The target was the stage 0 sporulation protein A homolog from Eubacteriales, possibly a single domain of it, and the binder was a nanobody. All structures and shifts in binding described here came from computation, and none was checked by measurement.

Target sequence: MKRKLLIVDDEQGIVDMMRSYFSEAYDVLTAYNGKEAIQKAQMQPDLILMDINMPGMDGLSVCRNIRNHVTCPILFCERLLKIGQWSNNK

Starting design: QVQLVESGGGLVQAGGSLRLSCAASGFTSDDYATAWYRQAPGKEREWVAAIISEDDETRYADSVKGRFTISRDNAKNTVYLQMNSLKPEDTAVYYCNVNIFYDNDPYDEYWGQGTQVTVSA

Predicted complex (target, then binder):
């Protein structure tokens, strides 16, 4: 019943923090690099949070590889770290 | 040359079972994902289930959850879709989709030719 959320970031700590934050509401899938992201996209997530700046295959390259397979929104975020940091003025 | 051979389709009465197979050959990567899609006449192709080779993680479309099971036999390079409690709404051509991953390049995508599943009332 929960919608599927794929979180993609090469920094394990960020992914783990975001998984912990979202797991109450979502069936969370995680990927730590572009290859894993393409693999997990085959599970048809309902939303993808995608870090752009990853070593090797970056988030834009991942999007090109999966855009014909997934119909869900892909949110490109240079600031996935900032989503996990809520001590600021927002 | 990568080849995908789907099999196991056929005609079955509602409530029955079928097992589809997708046998893959012609590649050596251990990093691949297999998905089943289906397309009924006049409808768009719809995702059914997927399995990831690395950890055997699986997910299912809501319409088949609890009735269909995807599994893998590494020794045979074959992925199965066990379909139980079949309904007329499951009538479609079922396609195997394999995505093979390489370190330096975009993945290679392959589709089978499809196998017909027909479920009579």
């Amino acid at each position: 019943m929960k919608r599927k959320l794929l979180i993609v970031d090469d920094e394990q700590g960020i992914v783990d923090m975001m998984r912990s934050y979202f797991s109450e509401a979502y069936d969370v899938l995680t990927a730590y690099n572009g290859k894993e992201a393409i693999q997990k996209a085959q599970m048809q997530p309902d939303l993808i949070l995608m870090d752009i700046n990853m070593p090797g295959m970056d988030g834009l390259s991942v999007c090109r590889n999966i855009r014909n397979h997934v119909t869900c929104p892909i949110l490109f975020c240079e600031r996935l770290l900032k989503i996990g940091q809520w001590s600021n003025n927002k | 040359q990568v080849q995908l051979v789907e099999s196991g389709g056929g005609l079955v009465q509602a409530g029955g079972s079928l097992r589809l197979s997708c046998a893959a050959s012609g590649f050596t990567s251990d990093d691949y994902a297999t998905a089943w899609y289906r397309q009924a006449p006049g409808k768009e192709r719809e995702w059914v289930a997927a399995i990831i080779s690395e950890d055997d993680e699986t997910r299912y479309a809501d319409s088949v959850k609890g009735r269909f099971t995807i599994s893998r036999d590494n020794a045979k390079n074959t992925v199965y879709l066990q379909m139980n409690s079949l309904k007329p709404e499951d009538t479609a051509v079922y396609y195997c989709n394999v995505n093979i991953f390489y370190d330096n390049d975009p993945y290679d995508e392959y589709w089978g030719q499809g196998t017909q599943v027909t479920v009579s009332a």

Residues are numbered sequentially along each chain, without an antibody numbering scheme. The starting design lay across the target helix bearing Lys35, Ile38, Gln39, Gln42 and Met43. The binder's Trp47 and CDR2 surrounded target Met43, with Glu57 and Arg59 forming salt bridges to target Lys40 and Asp27. CDR1 met target Lys35 and Gln42, while CDR3 extended from the same helix to target Asn65 and His69.

## Step 1: Tyr107Ala

Scoring of Tyr107Ala placed it level with the running best in predicted binding. The CDR3 tyrosine had rested against target Ile38 and Asn65 and hydrogen-bonded to the Asn65 backbone. Alanine only grazed Asn65, suggesting that the ring was dispensable here. Tyrosine was retained.

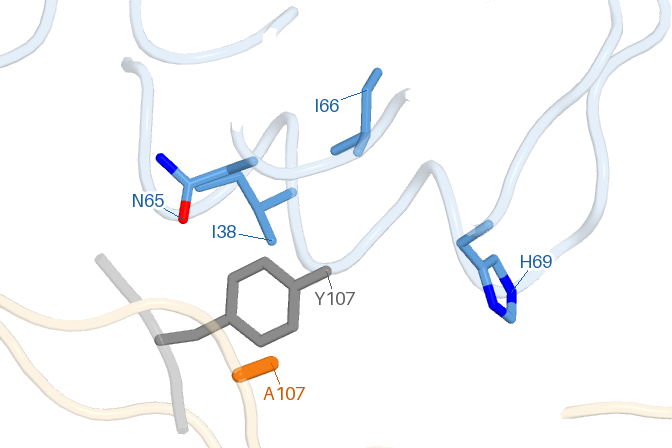
Tyr107Ala near target Ile38, Asn65, Ile66 and His69, with the old side chain gray, the new one orange and target residues blue. Each close-up shows one of several predicted models, with close polar atoms joined by dashes; a bond that most other predictions lack is treated as absent in the text.

## Step 2: Glu57Asp, Asn97Asp and Glu109Arg

After Glu57Asp, Asn97Asp and Glu109Arg, the binder was predicted to bind more loosely. Glu57 had engaged target Lys40 and Met43, Asn97 had skimmed target Gln42 and His69, and Glu109 had hydrogen-bonded to His69. The variant could not be placed reliably, leaving the responsible edit unknown, and all three were dropped.

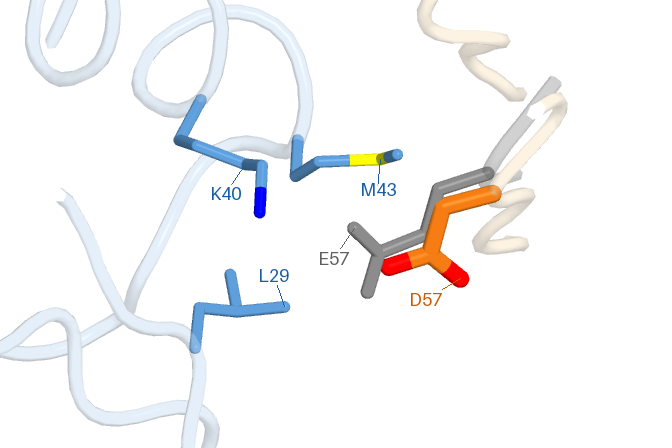
Glu57Asp beside target Leu29, Lys40 and Met43.

## Step 3: Phe101Leu

The sequence containing Phe101Leu bound with about unchanged tightness in the model. Leucine preserved this CDR3 position's contacts with target Ile38 and Gln39 and added Lys35. Elsewhere, binder Asn97 gained a hydrogen bond to target Gln42 while binder Tyr107 lost its own, possibly an even trade. Phenylalanine stayed.

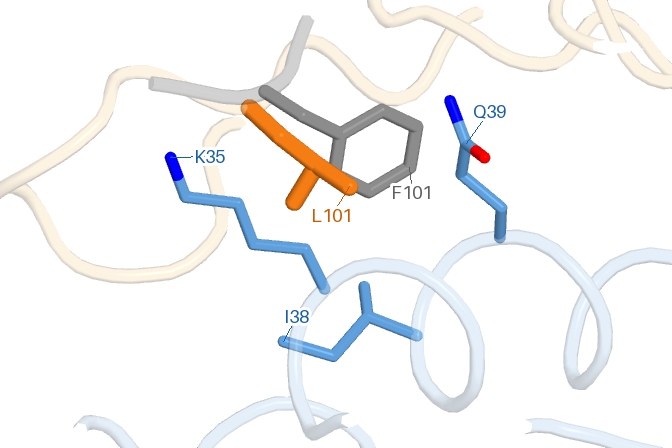
Phe101Leu with target Lys35, Ile38 and Gln39.

## Step 4: Phe101Ile

Phe101Ile scored level with the running best for predicted binding and was not adopted. Like leucine, isoleucine covered target Lys35, Ile38 and Gln39. This patch apparently accepted aliphatic and aromatic side chains alike.

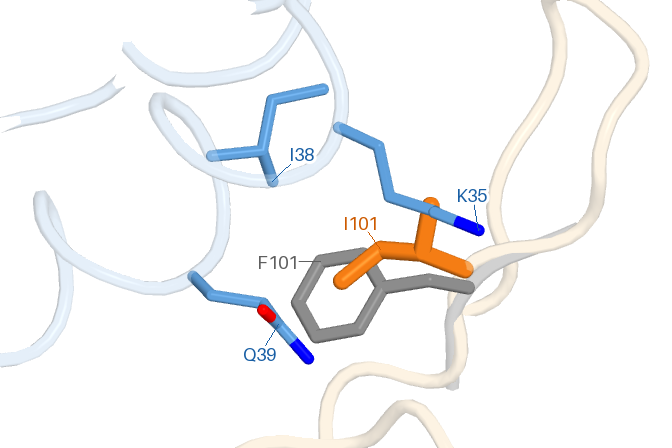
Phe101Ile against target Lys35, Ile38 and Gln39.

## Step 5: Tyr107Phe

After Tyr107Phe, the binder was expected to bind much as before. The ring still met target Ile38 and Asn65, but the backbone hydrogen bond went with the hydroxyl. A new bond from binder Asp31 to target Gln39 may have compensated. The edit was set aside.

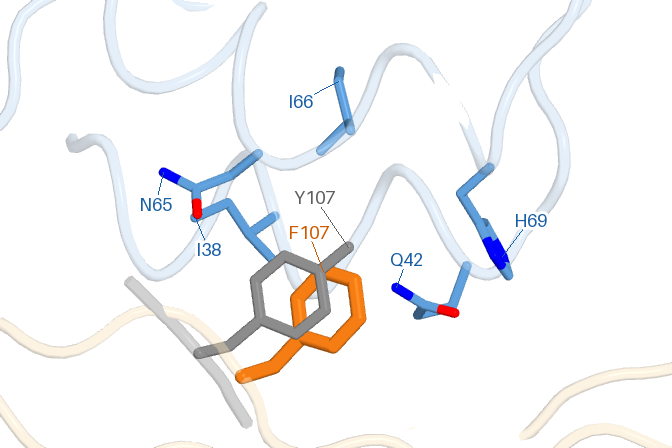
Tyr107Phe among target Ile38, Gln42, Asn65, Ile66 and His69.

## Step 6: Asp103Glu

The sequence containing Asp103Glu showed little change in computed affinity. Aspartate in CDR3 had formed a salt bridge with target Lys35, whereas the longer glutamate found no lasting partner. That bridge therefore seemed to contribute little. Aspartate remained.

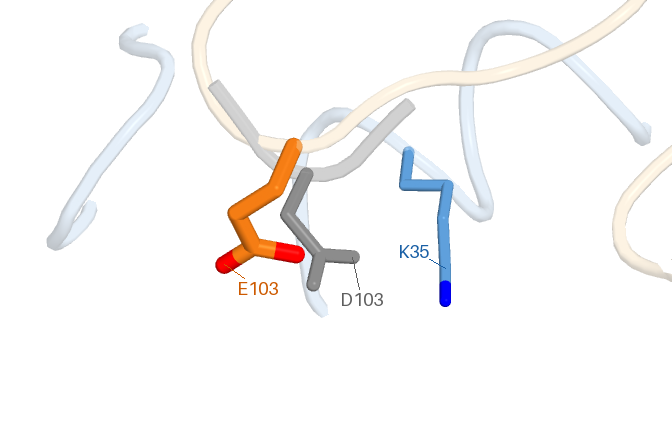
Asp103Glu near target Lys35.

## Step 7: Asp31Phe, Phe101Leu and Tyr107Ile

Scoring put Asp31Phe, Phe101Leu and Tyr107Ile together on a par with the running best in predicted binding. Phe31 in CDR1 touched target Lys35 but gave up the salt bridge. Leu101 exchanged target Gln39 for Lys35, and Ile107 added target His69 while losing the hydrogen bond to Asn65. Trading polar bonds for nonpolar contact brought no evident gain, and none of the edits was kept.

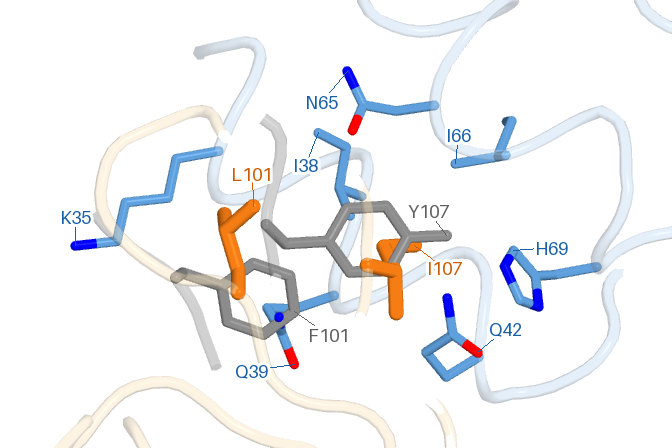
Tyr107Ile and Phe101Leu with target Lys35, Ile38, Gln39, Gln42, Asn65, Ile66 and His69.

## Step 8: Asn97Thr

After Asn97Thr, the binder was predicted to hold about as before. Asparagine in CDR3 had only brushed target Gln42 and His69, so threonine's lack of a persistent contact probably cost little. Asparagine was retained.

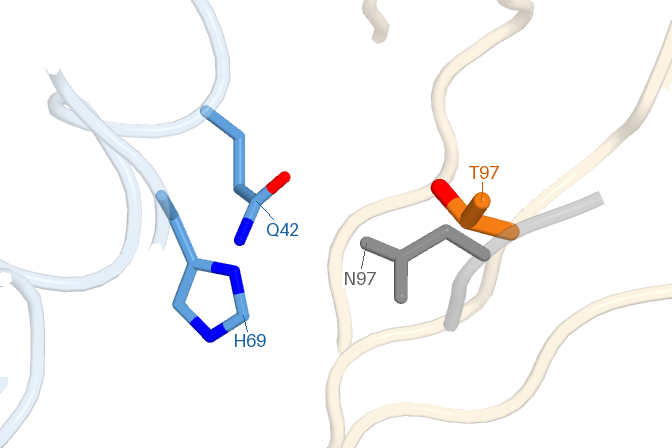
Asn97Thr near target Gln42 and His69.

## Step 9: Tyr107Ser

The sequence containing Tyr107Ser bound more tightly in the model and became the running best. Serine gave up the ring's contacts and hydrogen-bonded to target Asn65 through its own backbone. Since alanine had made no difference, small size alone was an unlikely explanation; serine may have favored a loop shape that allowed this bond.

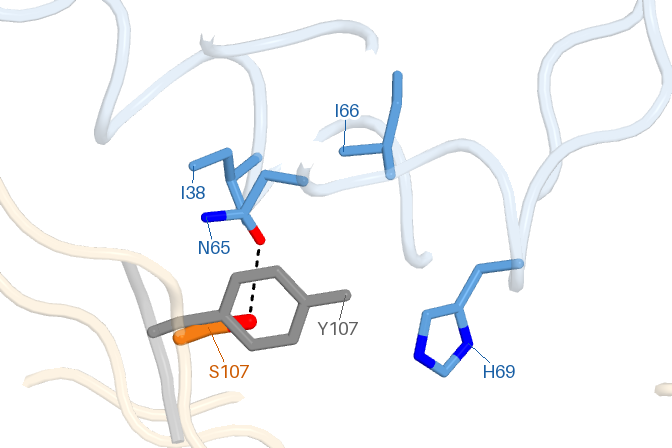
Tyr107Ser beside target Ile38, Asn65, Ile66 and His69.

## Step 10: Asn99Tyr

Scoring of Asn99Tyr placed its predicted binding below the running best, and it was rejected. Asparagine in CDR3 had hydrogen-bonded to target Gln42. Tyrosine still touched Gln42 but bonded to target His69 instead, and binder Asp103 lost its salt bridge. Losing a polar partner for Gln42 may have mattered in this setting.

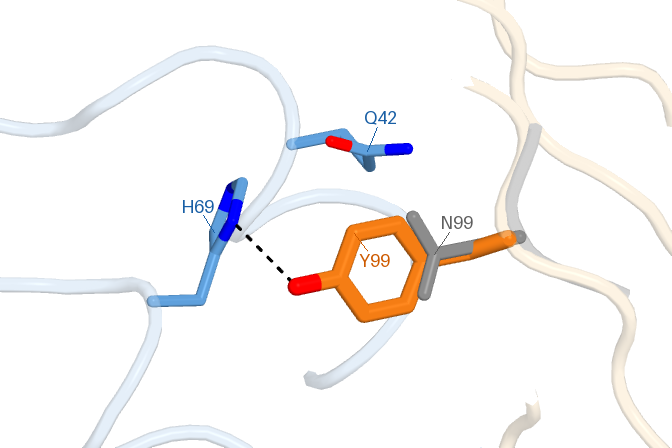
Asn99Tyr with target Gln42 and His69.

## Step 11: Asn99Leu

After Asn99Leu, the binder was expected to bind more loosely, so the edit was dropped. Leucine lay against target Gln42 and His69, but its side chain could not hydrogen-bond. New bonds to Gln42 from binder Asn97 and the backbone of binder Ala33 apparently did not replace the one lost.

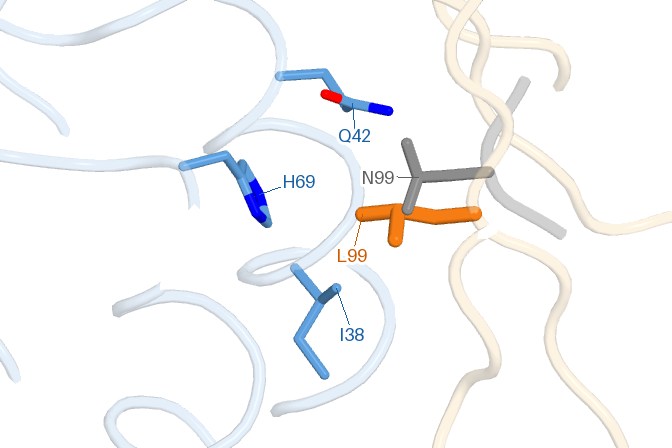
Asn99Leu near target Ile38, Gln42 and His69.

## Step 12: Ala33Thr

The sequence containing Ala33Thr had weaker computed binding and was not kept. Threonine in CDR1 touched target Gln42 as alanine had, without forming a hydrogen bond. Meanwhile, binder Ser107 lost its bond to target Asn65, perhaps outweighing relief of a like-charge approach between binder Glu54 and target Glu36.

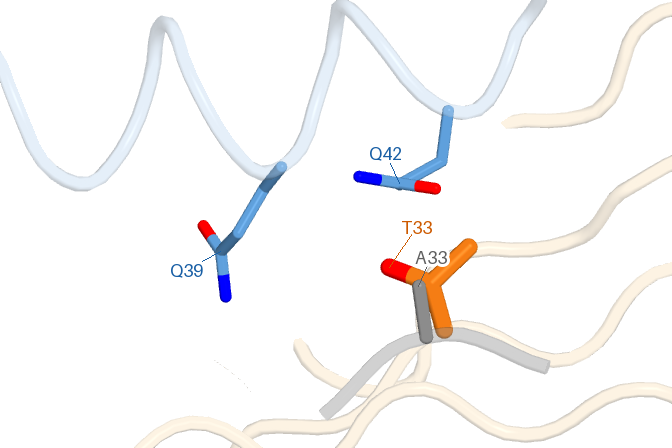
Ala33Thr beside target Gln39 and Gln42.

## Step 13: Glu109Asp

Glu109Asp scored below the running best for predicted binding, and glutamate stayed. The shorter CDR3 side chain kept the hydrogen bond to target His69 but no longer nestled against it, suggesting that reach mattered. Binder Asp103 also lost its salt bridge, while binder Asn97 gained a bond to target Gln42.

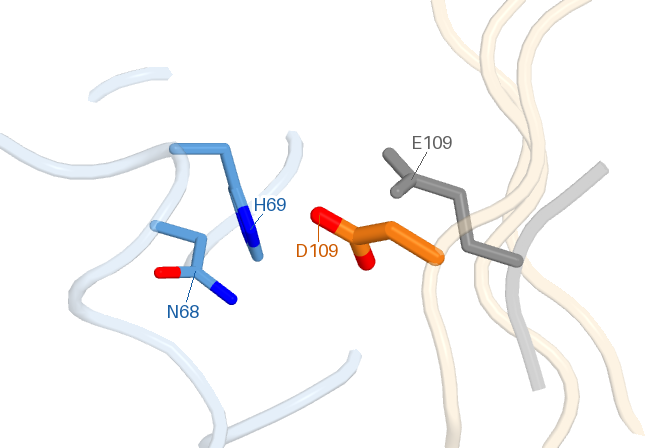
Glu109Asp near target Asn68 and His69.

## Step 14: Ile52Leu

After Ile52Leu, the binder was predicted to bind far more loosely, and the edit was discarded. Isoleucine in CDR2 had fitted against target Gln39, Lys40 and Met43; with leucine, no dependable binding arrangement emerged. Because the two are isomers, the site probably depended on isoleucine's branching close to the backbone.

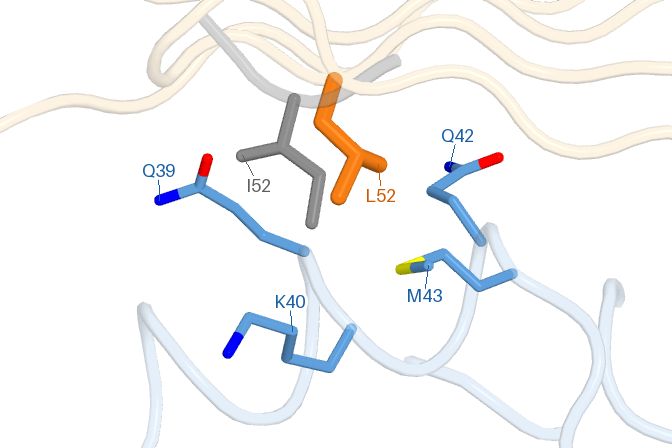
Ile52Leu with target Gln39, Lys40, Gln42 and Met43.

## Step 15: Ala33Thr, Asn99Leu and Ser107Tyr

The sequence containing Ala33Thr, Asn99Leu and Ser107Tyr bound more tightly in the model and became the running best. Thr33 now touched target Gln39 and hydrogen-bonded to target Gln42, which also bonded to binder Asn97 and met Leu99. The restored Tyr107 regained its contacts with target Ile38 and Asn65, although binder Asp103 lost its salt bridge.

Both Ala33Thr and Asn99Leu had fared worse singly alongside Ser107. Threonine may have taken over asparagine's bonding role once leucine was present, but no edit could be credited individually.

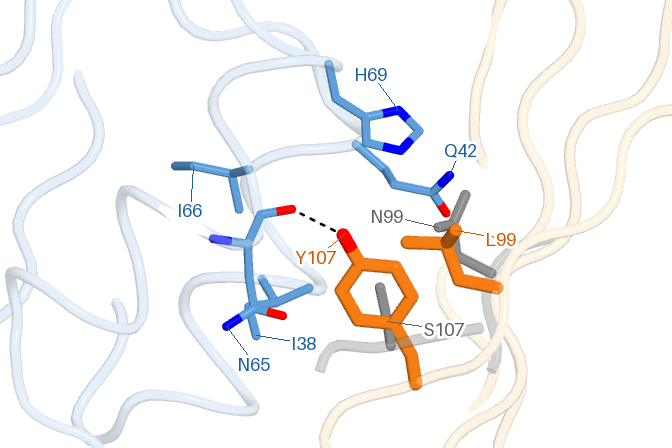
Ser107Tyr and Asn99Leu among target Ile38, Gln42, Asn65, Ile66 and His69.

## Step 16: Glu54Ser

Scoring of Glu54Ser placed it above the running best in predicted binding, and it was carried forward. The CDR2 glutamate had sat close to target Glu36. Serine made no sustained contact, so the gain plausibly came from removing repulsion between like charges. Binder Ala50 also came against target Gln42.

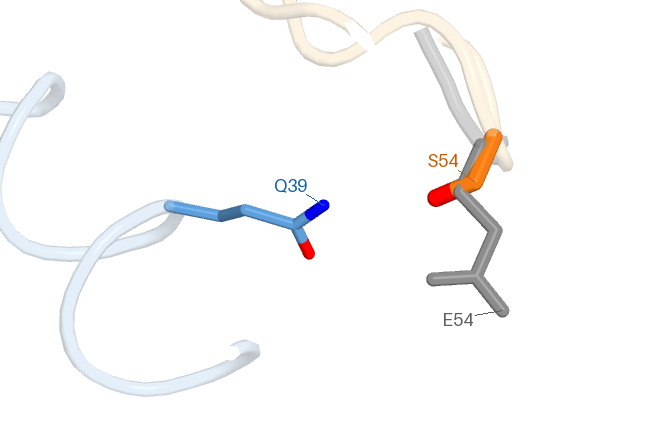
Glu54Ser near target Gln39.

## Step 17: Thr33Asp, Arg59Gly and Pro106Lys

After Thr33Asp, Arg59Gly and Pro106Lys, the binder was expected to bind more loosely, and the set was rejected. Asp33 hydrogen-bonded to target Gln39 and Gln42. However, Gly59 lost arginine's salt bridge to target Asp27 and its contacts with Lys4 and Leu29, and scarcely reached Met43. Lys106 lost proline's contact with target Asn65. Removing arginine was a plausible cause, though it was never tested alone.

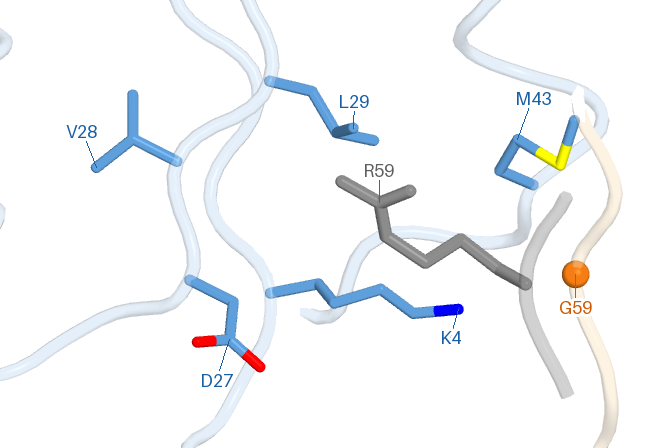
Arg59Gly beside target Lys4, Asp27, Val28, Leu29 and Met43.

## Step 18: Thr33Asn

The sequence containing Thr33Asn had lower computed affinity, so threonine stayed. Asparagine kept the bond to target Gln42 and added one to the Gln39 backbone. However, binder Ala50 and Ile52 lost contact with target Gln42 and Lys40, respectively, suggesting that the extra bond came at the expense of neighboring fit.

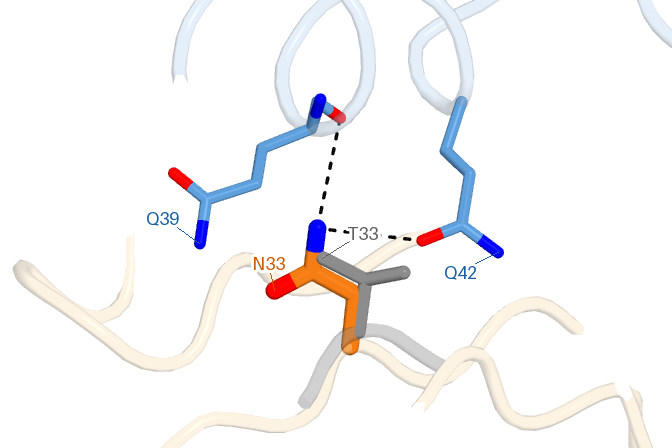
Thr33Asn with target Gln39 and Gln42.

## Step 19: Thr58Phe

Thr58Phe scored above the running best for predicted binding and was adopted. At this CDR2 position, both side chains only grazed target Met43, while binder Ala50 and Leu99 lost contact with target Met43 and His69, respectively. The contacts did not explain the gain.

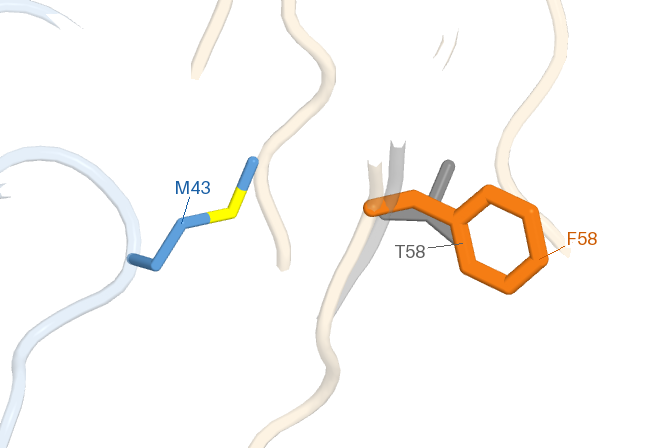
Thr58Phe near target Met43.

## The final design

The best design overall carried Ala33Thr, Glu54Ser, Thr58Phe and Asn99Leu. Its predicted binding was far better than that of the starting design, with moderate confidence in the modelled interface.

Final design: QVQLVESGGGLVQAGGSLRLSCAASGFTSDDYTTAWYRQAPGKEREWVAAIISSDDEFRYADSVKGRFTISRDNAKNTVYLQMNSLKPEDTAVYYCNVLIFYDNDPYDEYWGQGTQVTVSA

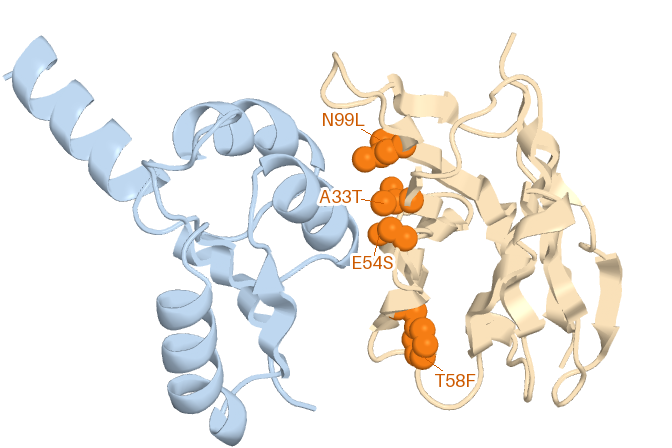
The whole final complex, with the target pale blue, the binder pale orange and side chains that differ from the start as orange spheres.

## What the target wanted

The predictions favored a close fit around target Gln39, Gln42 and Met43. Binder Ile52 appeared especially sensitive to shape, and Gln42 was best served by hydrogen bonds from binder Thr33 and Asn97 with Leu99 alongside. Binder Trp47, never varied, bonded to the Gln42 backbone. Around this center, the binder's Asp31, Glu57 and Arg59 complemented target Lys35, Lys40 and Asp27, although none was tested singly. Binder position 101 accepted several hydrophobic side chains against target Ile38, position 107 was tolerant but did best when hydrogen-bonded to target Asn65, and position 109 preferred glutamate's reach toward target His69. Phenylalanine was favored at binder position 58 for unclear reasons.

The predictions argued against an acidic residue at binder position 54, leucine at 52, asparagine in place of Thr33 and a shortened acid at 109. They also cautioned against judging binder positions 33 and 99 in isolation, since edits disfavored singly were favored together with Tyr107.